Researcher: The target is a bacterial ABM domain-containing protein, with this sequence: MFARVRITSGVPEKIDDGIRHFRENVVASYKDVAGFKGAYLLVNRKNGKVVGITLWDAEDNMRATEKASEQLRAAGSQVVSGTTPPPEEYEVVVQP

The starting minibinder is: SKIDQVLSYLNEMEKYAKQGDRKKFREYADKAFETAEKMAKESPKAYPLLPQIDSIYNAPKEDLEEMFKKGRKLIERVKKALQ

Modeller: All the structures and outcomes here are inferred by computation, not measured.

Researcher: The first mutant changes the binder's Phe33 to Tyr in helix 2 and Pro44 to Ser in helix 3. How does it fare?

Modeller: It is predicted to bind worse, so the starting design remains the running best. Phe33 rests against the target's Lys67, Ala68 and Gln71, while Pro44 only grazes Asn25. The mutant cannot be placed reliably, so it is unclear whether the added hydroxyl on the ring or the loss of rigid proline is responsible.

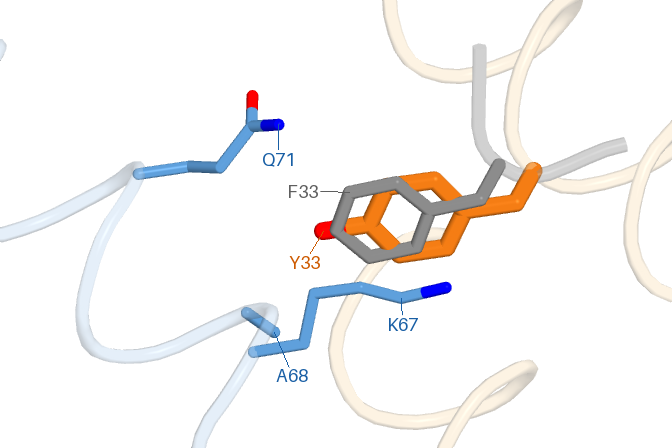
Phe33 to Tyr beside Lys67, Ala68 and Gln71, with the old side chain gray, the new one orange and the target's residues blue. The close-ups each come from a single predicted structure, whose polar contacts are dashed; only those that persist from model to model count as bonds in the text.

Researcher: What about Asp63 to Glu, in the binder's helix 4?

Modeller: Predicted binding is about the same, and the swap is dropped. Neither acid makes lasting contact with the target.

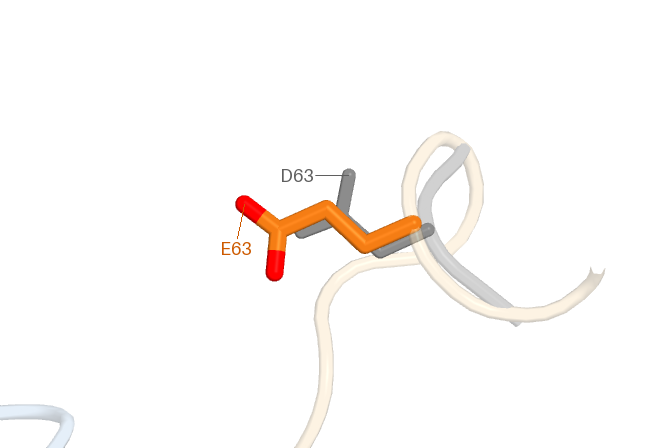
Asp63 to Glu, with no target residue near enough to draw.

Researcher: And Asp54 to Glu, in helix 3?

Modeller: This mutant is predicted to bind better and becomes the running best. Asp54 hydrogen-bonds to the backbone of the target's Lys67 and Ala68. Glu keeps those bonds, adds one to the backbone of Glu66, and shifts its packing from Ala68 toward Ala64, still touching Thr65 and Lys67. The extra methylene probably lets the carboxylate reach more backbone NH groups. Elsewhere, the binder's Pro51 gains contact with Thr65, though Asp30 loses its salt bridge to Lys67, and Phe33 and Glu37 stop packing against Gln71.

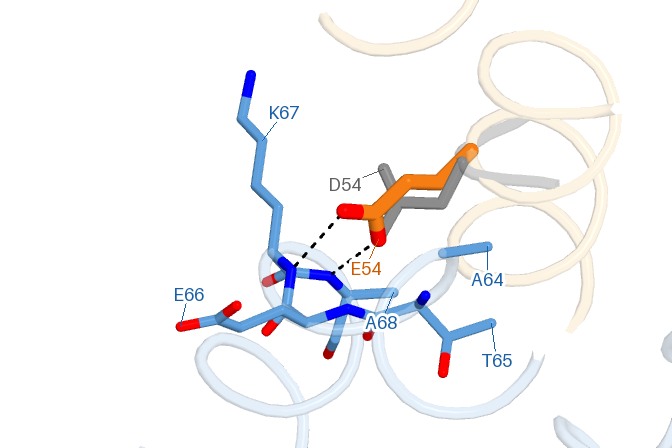
Asp54 to Glu beside the target's Ala64 through Ala68.

Researcher: Next, Phe33 to Met, with Arg77 to Gly in helix 4?

Modeller: Worse binding is predicted, and neither swap stays. Met fails to hold the ring's contacts with the target's Lys67 and Ala68, and Gly cannot form arginine's salt bridge to Asp32. Either loss could matter, and glycine may also loosen the helix.

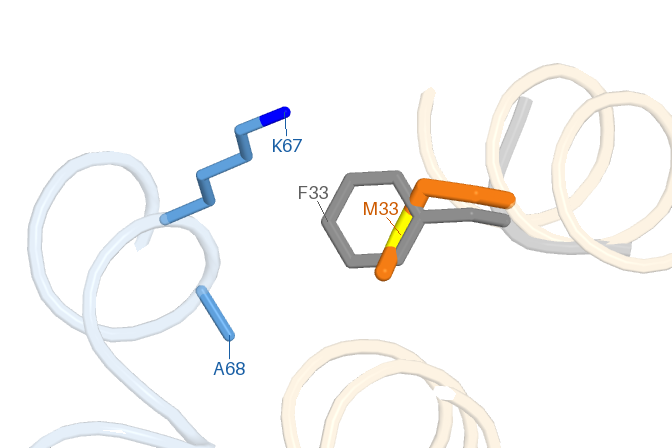
Phe33 to Met near the target's Lys67 and Ala68.

Researcher: How about Glu37 to Met in helix 2, with Tyr47 to Phe in helix 3?

Modeller: The pair is predicted to bind better, and both swaps enter the running best. Met37 trades a hydrogen bond to the target's Gln71 for packing against it. Tyr47 touches just Leu72 in the previous design, whereas Phe also reaches Asn25 and Ala75. Without the hydroxyl, the ring may settle more easily onto this partly hydrophobic patch, but the credit cannot be divided between the swaps.

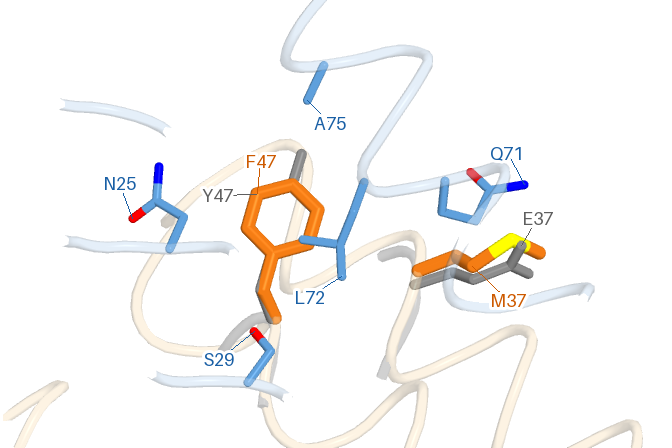
Tyr47 to Phe and Glu37 to Met, with the target's Asn25, Gln71, Leu72 and Ala75.

Researcher: What happens with Ser55 to Arg in helix 3 and Arg77 to Val?

Modeller: That mutant is predicted to bind far worse. Ser55 only brushes the target, while Arg lies against its Val33 and Ala64 and hydrogen-bonds to Asn61. Val77, however, gives up the salt bridge to Asp32. Both mutants lacking that bridge fall behind, which suggests it is useful, though each carries a second swap.

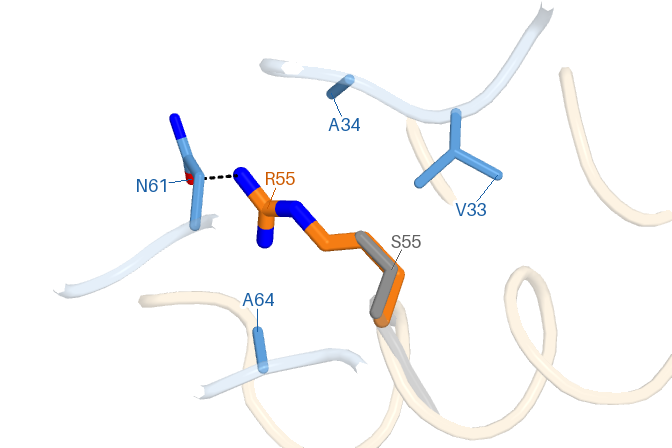
Ser55 to Arg near the target's Val33, Ala34, Asn61 and Ala64.

Researcher: And Ala81 to Glu, near the end of helix 4?

Modeller: The prediction is essentially unchanged, so the running best stands. Neither side chain engages the target, which presumably leaves the new charge facing solvent.

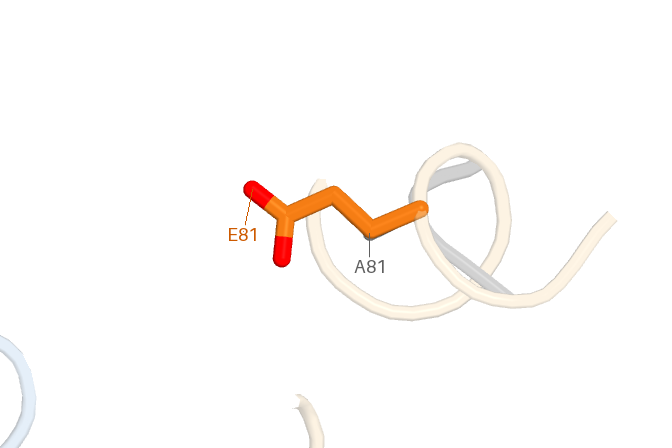
Ala81 to Glu, with no target residue within drawing range.

Researcher: Suppose the binder takes Phe33 to Gln and Pro44 to Tyr?

Modeller: Predicted binding is far worse. In the running best, Phe33 covers the target's Lys67, Ala68 and Gln71, but Gln only skims Gln71. The binder's Leu50 also loses Ala68. Tyr44 sits more fully against Asn25 than proline does, yet the pair still falls behind, perhaps because a flexible, polar side chain replaces a broad hydrophobic ring poorly.

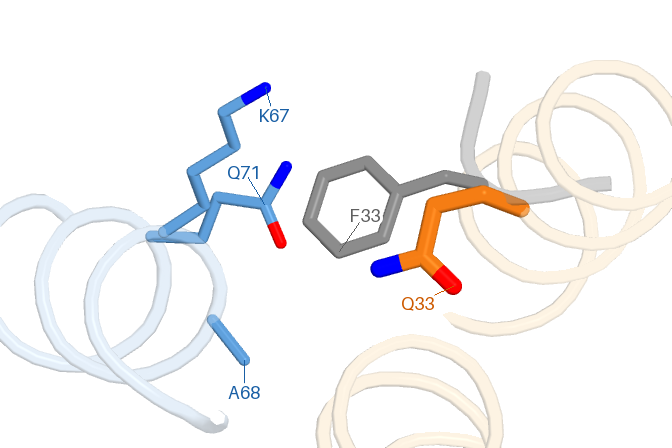
Phe33 to Gln beside the target's Lys67, Ala68 and Gln71.

Researcher: What of Phe47 to Ser together with Ser55 to Ile?

Modeller: It is expected to bind far worse, with no trustworthy arrangement of the complex. Serine is probably too small to fill in for the ring against the target's Asn25, Leu72 and Ala75. The bulkier Ile55 could also contribute.

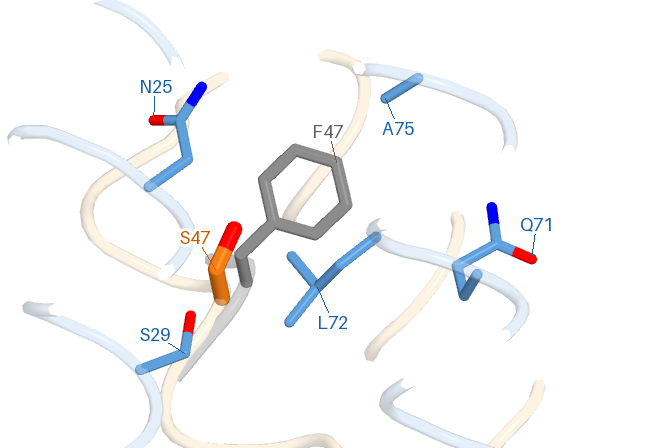
Phe47 to Ser near the target's Asn25, Leu72 and Ala75.

Researcher: Now Pro44 to Asn and Pro48 to Ile, both in helix 3?

Modeller: This one is predicted to bind worse. Asn44 makes fuller contact with the target's Asn25. Ile48 keeps proline's contact with Ser29, reaches Ala28 and adds a hydrogen bond from its backbone to Ser29. These gains do not explain the outcome. The prolines may help shape the start of the helix.

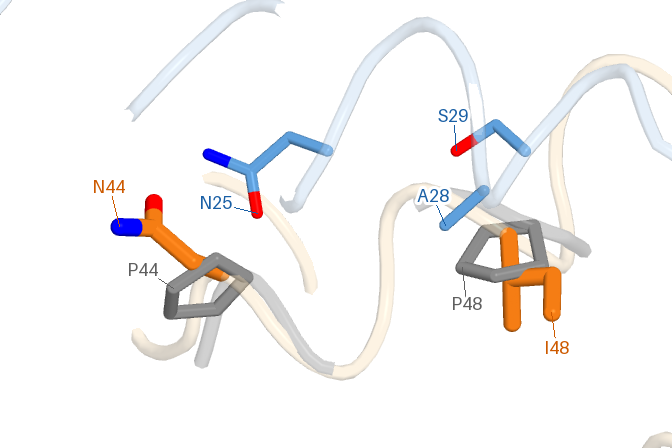
Pro48 to Ile and Pro44 to Asn, with the target's Asn25, Ala28 and Ser29.

Researcher: What does Glu54 to Ala do by itself?

Modeller: The mutant is predicted to bind far worse, and its position on the target becomes uncertain. Alanine has no carboxylate to hydrogen-bond with the backbone of the target's Glu66, Lys67 and Ala68, and little surface to pack with. As a lone swap, this is good evidence that Glu54 anchors the modelled interface.

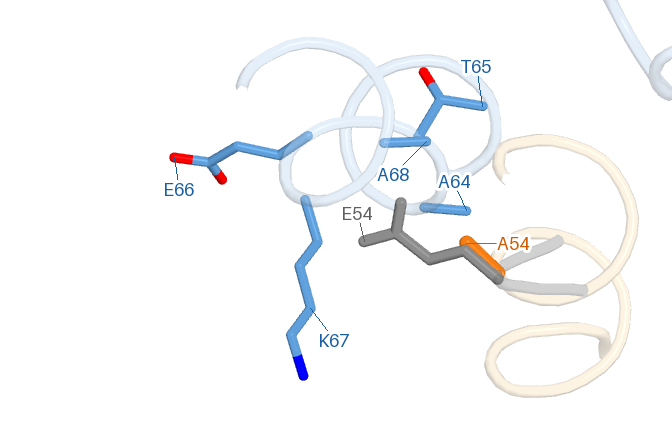
Glu54 to Ala beside the target's Ala64 through Ala68.

Researcher: And Phe47 to Ile, with Asn58 to Phe further along helix 3?

Modeller: Far worse binding is predicted. Ile47 holds the target's Leu72 but lets go of Asn25 and Ala75. Phe58 still touches Ala64 but cannot make asparagine's hydrogen bond to its backbone. The binder's Phe33 also loses Ala68, and Pro51 loses Thr65. Hydrophobicity alone seems insufficient, though the swaps cannot be judged separately.

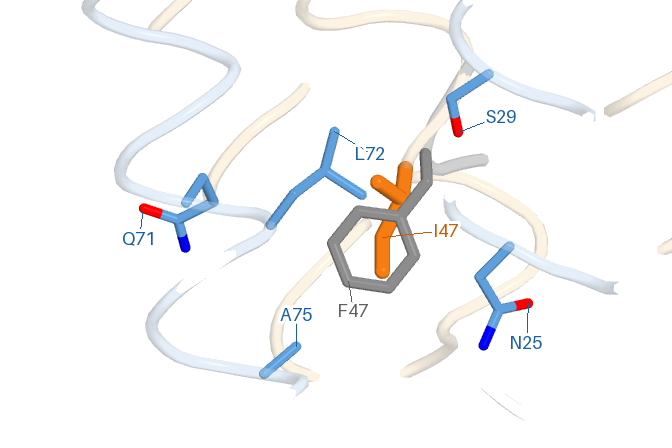
Phe47 to Ile near the target's Asn25, Leu72 and Ala75.

Researcher: How do Leu50 to Gln, also in helix 3, and Glu54 to Leu fare?

Modeller: Together they are predicted to bind far worse, and no dependable binding position emerges. Gln puts a polar group where Leu50 meets the target's Ala68 and Gln71, while Leu54 cannot make glutamate's hydrogen bonds. Losing the glutamate could be enough, so this says little about position 50.

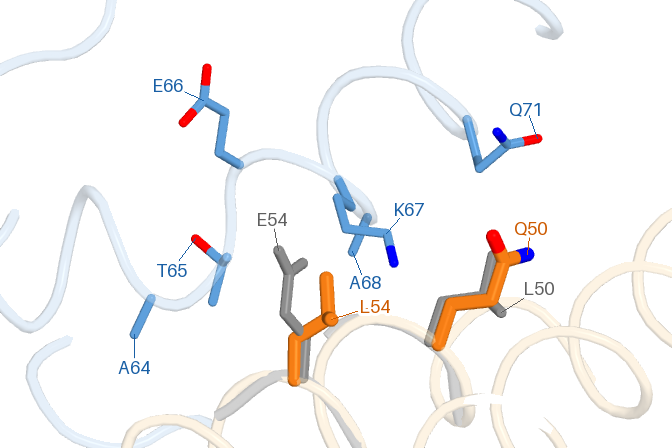
Glu54 to Leu and Leu50 to Gln, overlaid on the earlier design's pose beside the target's Ala64 through Ala68 and Gln71.

Researcher: What about Ala40 to Pro in a binder loop, with Pro51 to Ala in helix 3?

Modeller: Better binding is predicted, making this the running best. Position 40 has no lasting target contact either way. Ala51 keeps the target's Ser29, Tyr30 and Thr65 but gives up Val33 and Ala68. Meanwhile, the binder's Phe47 gains His21 and Pro48 gains Ala28. Alanine may let helix 3 seat differently, or Pro40 may stiffen the loop; neither effect is isolated.

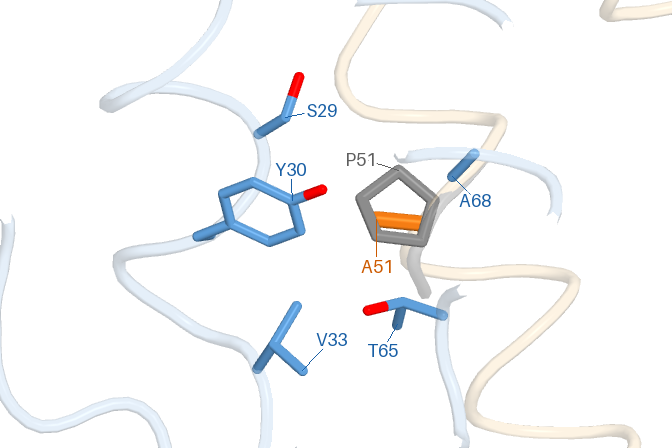
Pro51 to Ala among the target's Ser29, Tyr30, Val33, Thr65 and Ala68.

Researcher: And the binder's Asn58 to Asp alone?

Modeller: That is predicted to bind far worse. Asp still touches the target's Ala64 but loses the hydrogen bond to its backbone, and the binder's Glu54 stops packing against Glu66. Asparagine's amide probably donates to a backbone carbonyl, which neither this similarly sized carboxylate nor the earlier Phe can do.

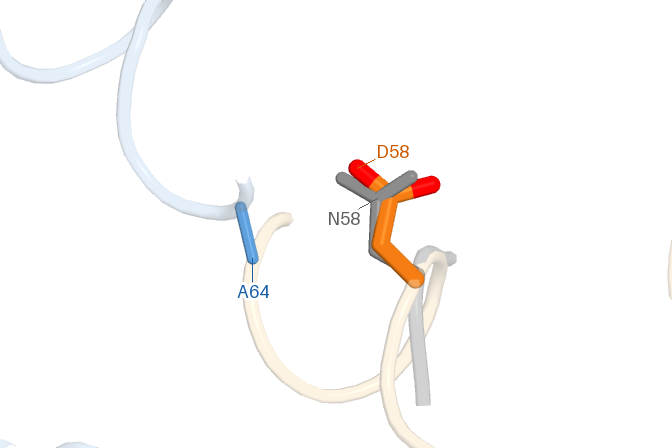
Asn58 to Asp beside the target's Ala64.

Researcher: What comes of Pro44 to Glu with Glu54 to Met?

Modeller: The prediction is for far worse binding, with no reliable placement. Pro44 has only a glancing contact with the target's Asn25 to lose. Met54 has roughly glutamate's reach but no carboxylate for the target's backbone, so it is the likelier cause, in keeping with Ala and Leu there.

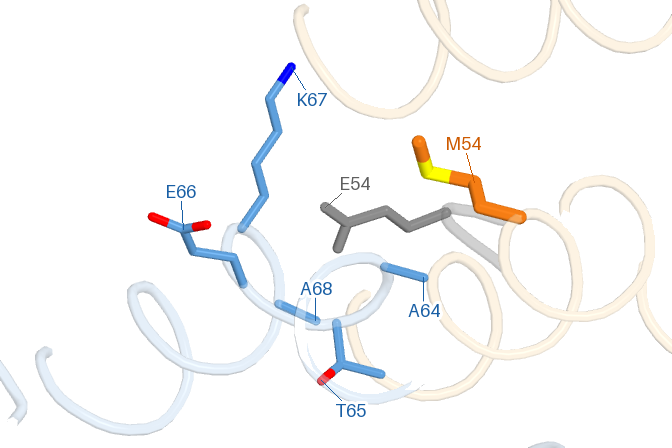
Glu54 to Met beside the target's Ala64 through Ala68.

Researcher: And Phe47 to Tyr with Pro48 to Trp?

Modeller: This mutant is predicted to bind far worse. Tyr47 keeps the target's Leu72 and picks up Gln71, but loses His21, Asn25 and Ala75. Trp48 keeps Ser29 and loses Ala28. The hydroxyl or the bulky indole may displace this end of the helix.

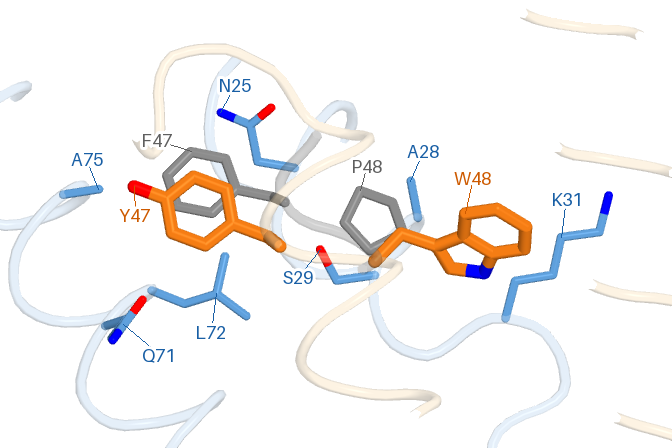
Phe47 to Tyr and Pro48 to Trp, with the target's Asn25, Ala28, Ser29, Gln71, Leu72 and Ala75.

Researcher: Which design comes out best overall?

Modeller: The one carrying Glu37 to Met, Ala40 to Pro, Tyr47 to Phe, Pro51 to Ala and Asp54 to Glu. It has a confidently modelled interface and is predicted to bind far better than the start.

Its sequence is: SKIDQVLSYLNEMEKYAKQGDRKKFREYADKAFETAMKMPKESPKAFPLLAQIESIYNAPKEDLEEMFKKGRKLIERVKKALQ

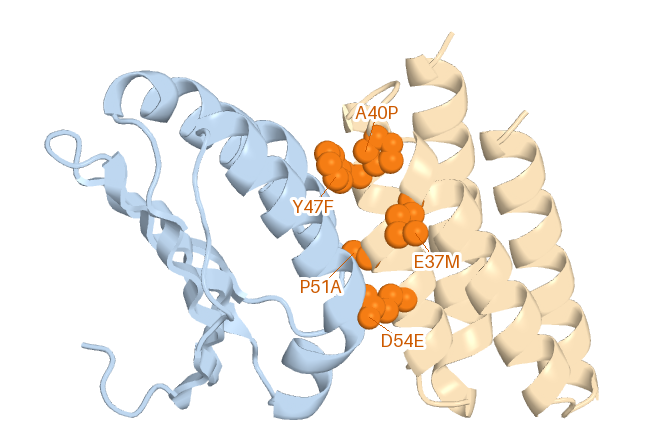
The final complex, with the target pale blue, the binder pale orange and the side chains changed from the start as orange spheres.

Researcher: So what does this target want from a binder?

Modeller: The predictions favor a helix that hydrogen-bonds to the target's backbone. The clearest evidence is for Glu at binder position 54, reaching Glu66, Lys67 and Ala68, and Asn at 58, bonding to Ala64.

Paired swaps give less certain support for the surrounding surface. They favor Phe47 against the target's His21, Asn25, Leu72 and Ala75, Phe33 against Lys67 and Ala68, and Met37 against Gln71, where the retained Leu50 also sits. Compact Pro48 and Ala51 suit the area around Ser29, and Arg77 pairs with Asp32.

The predictions argue against removing the carboxylate at 54 or the amide at 58 and, more tentatively, against replacing either phenylalanine, Pro44, Pro48 or Arg77. Extra contacts do not guarantee a better prediction, and the swaps at 63 and 81, away from the target, make little difference.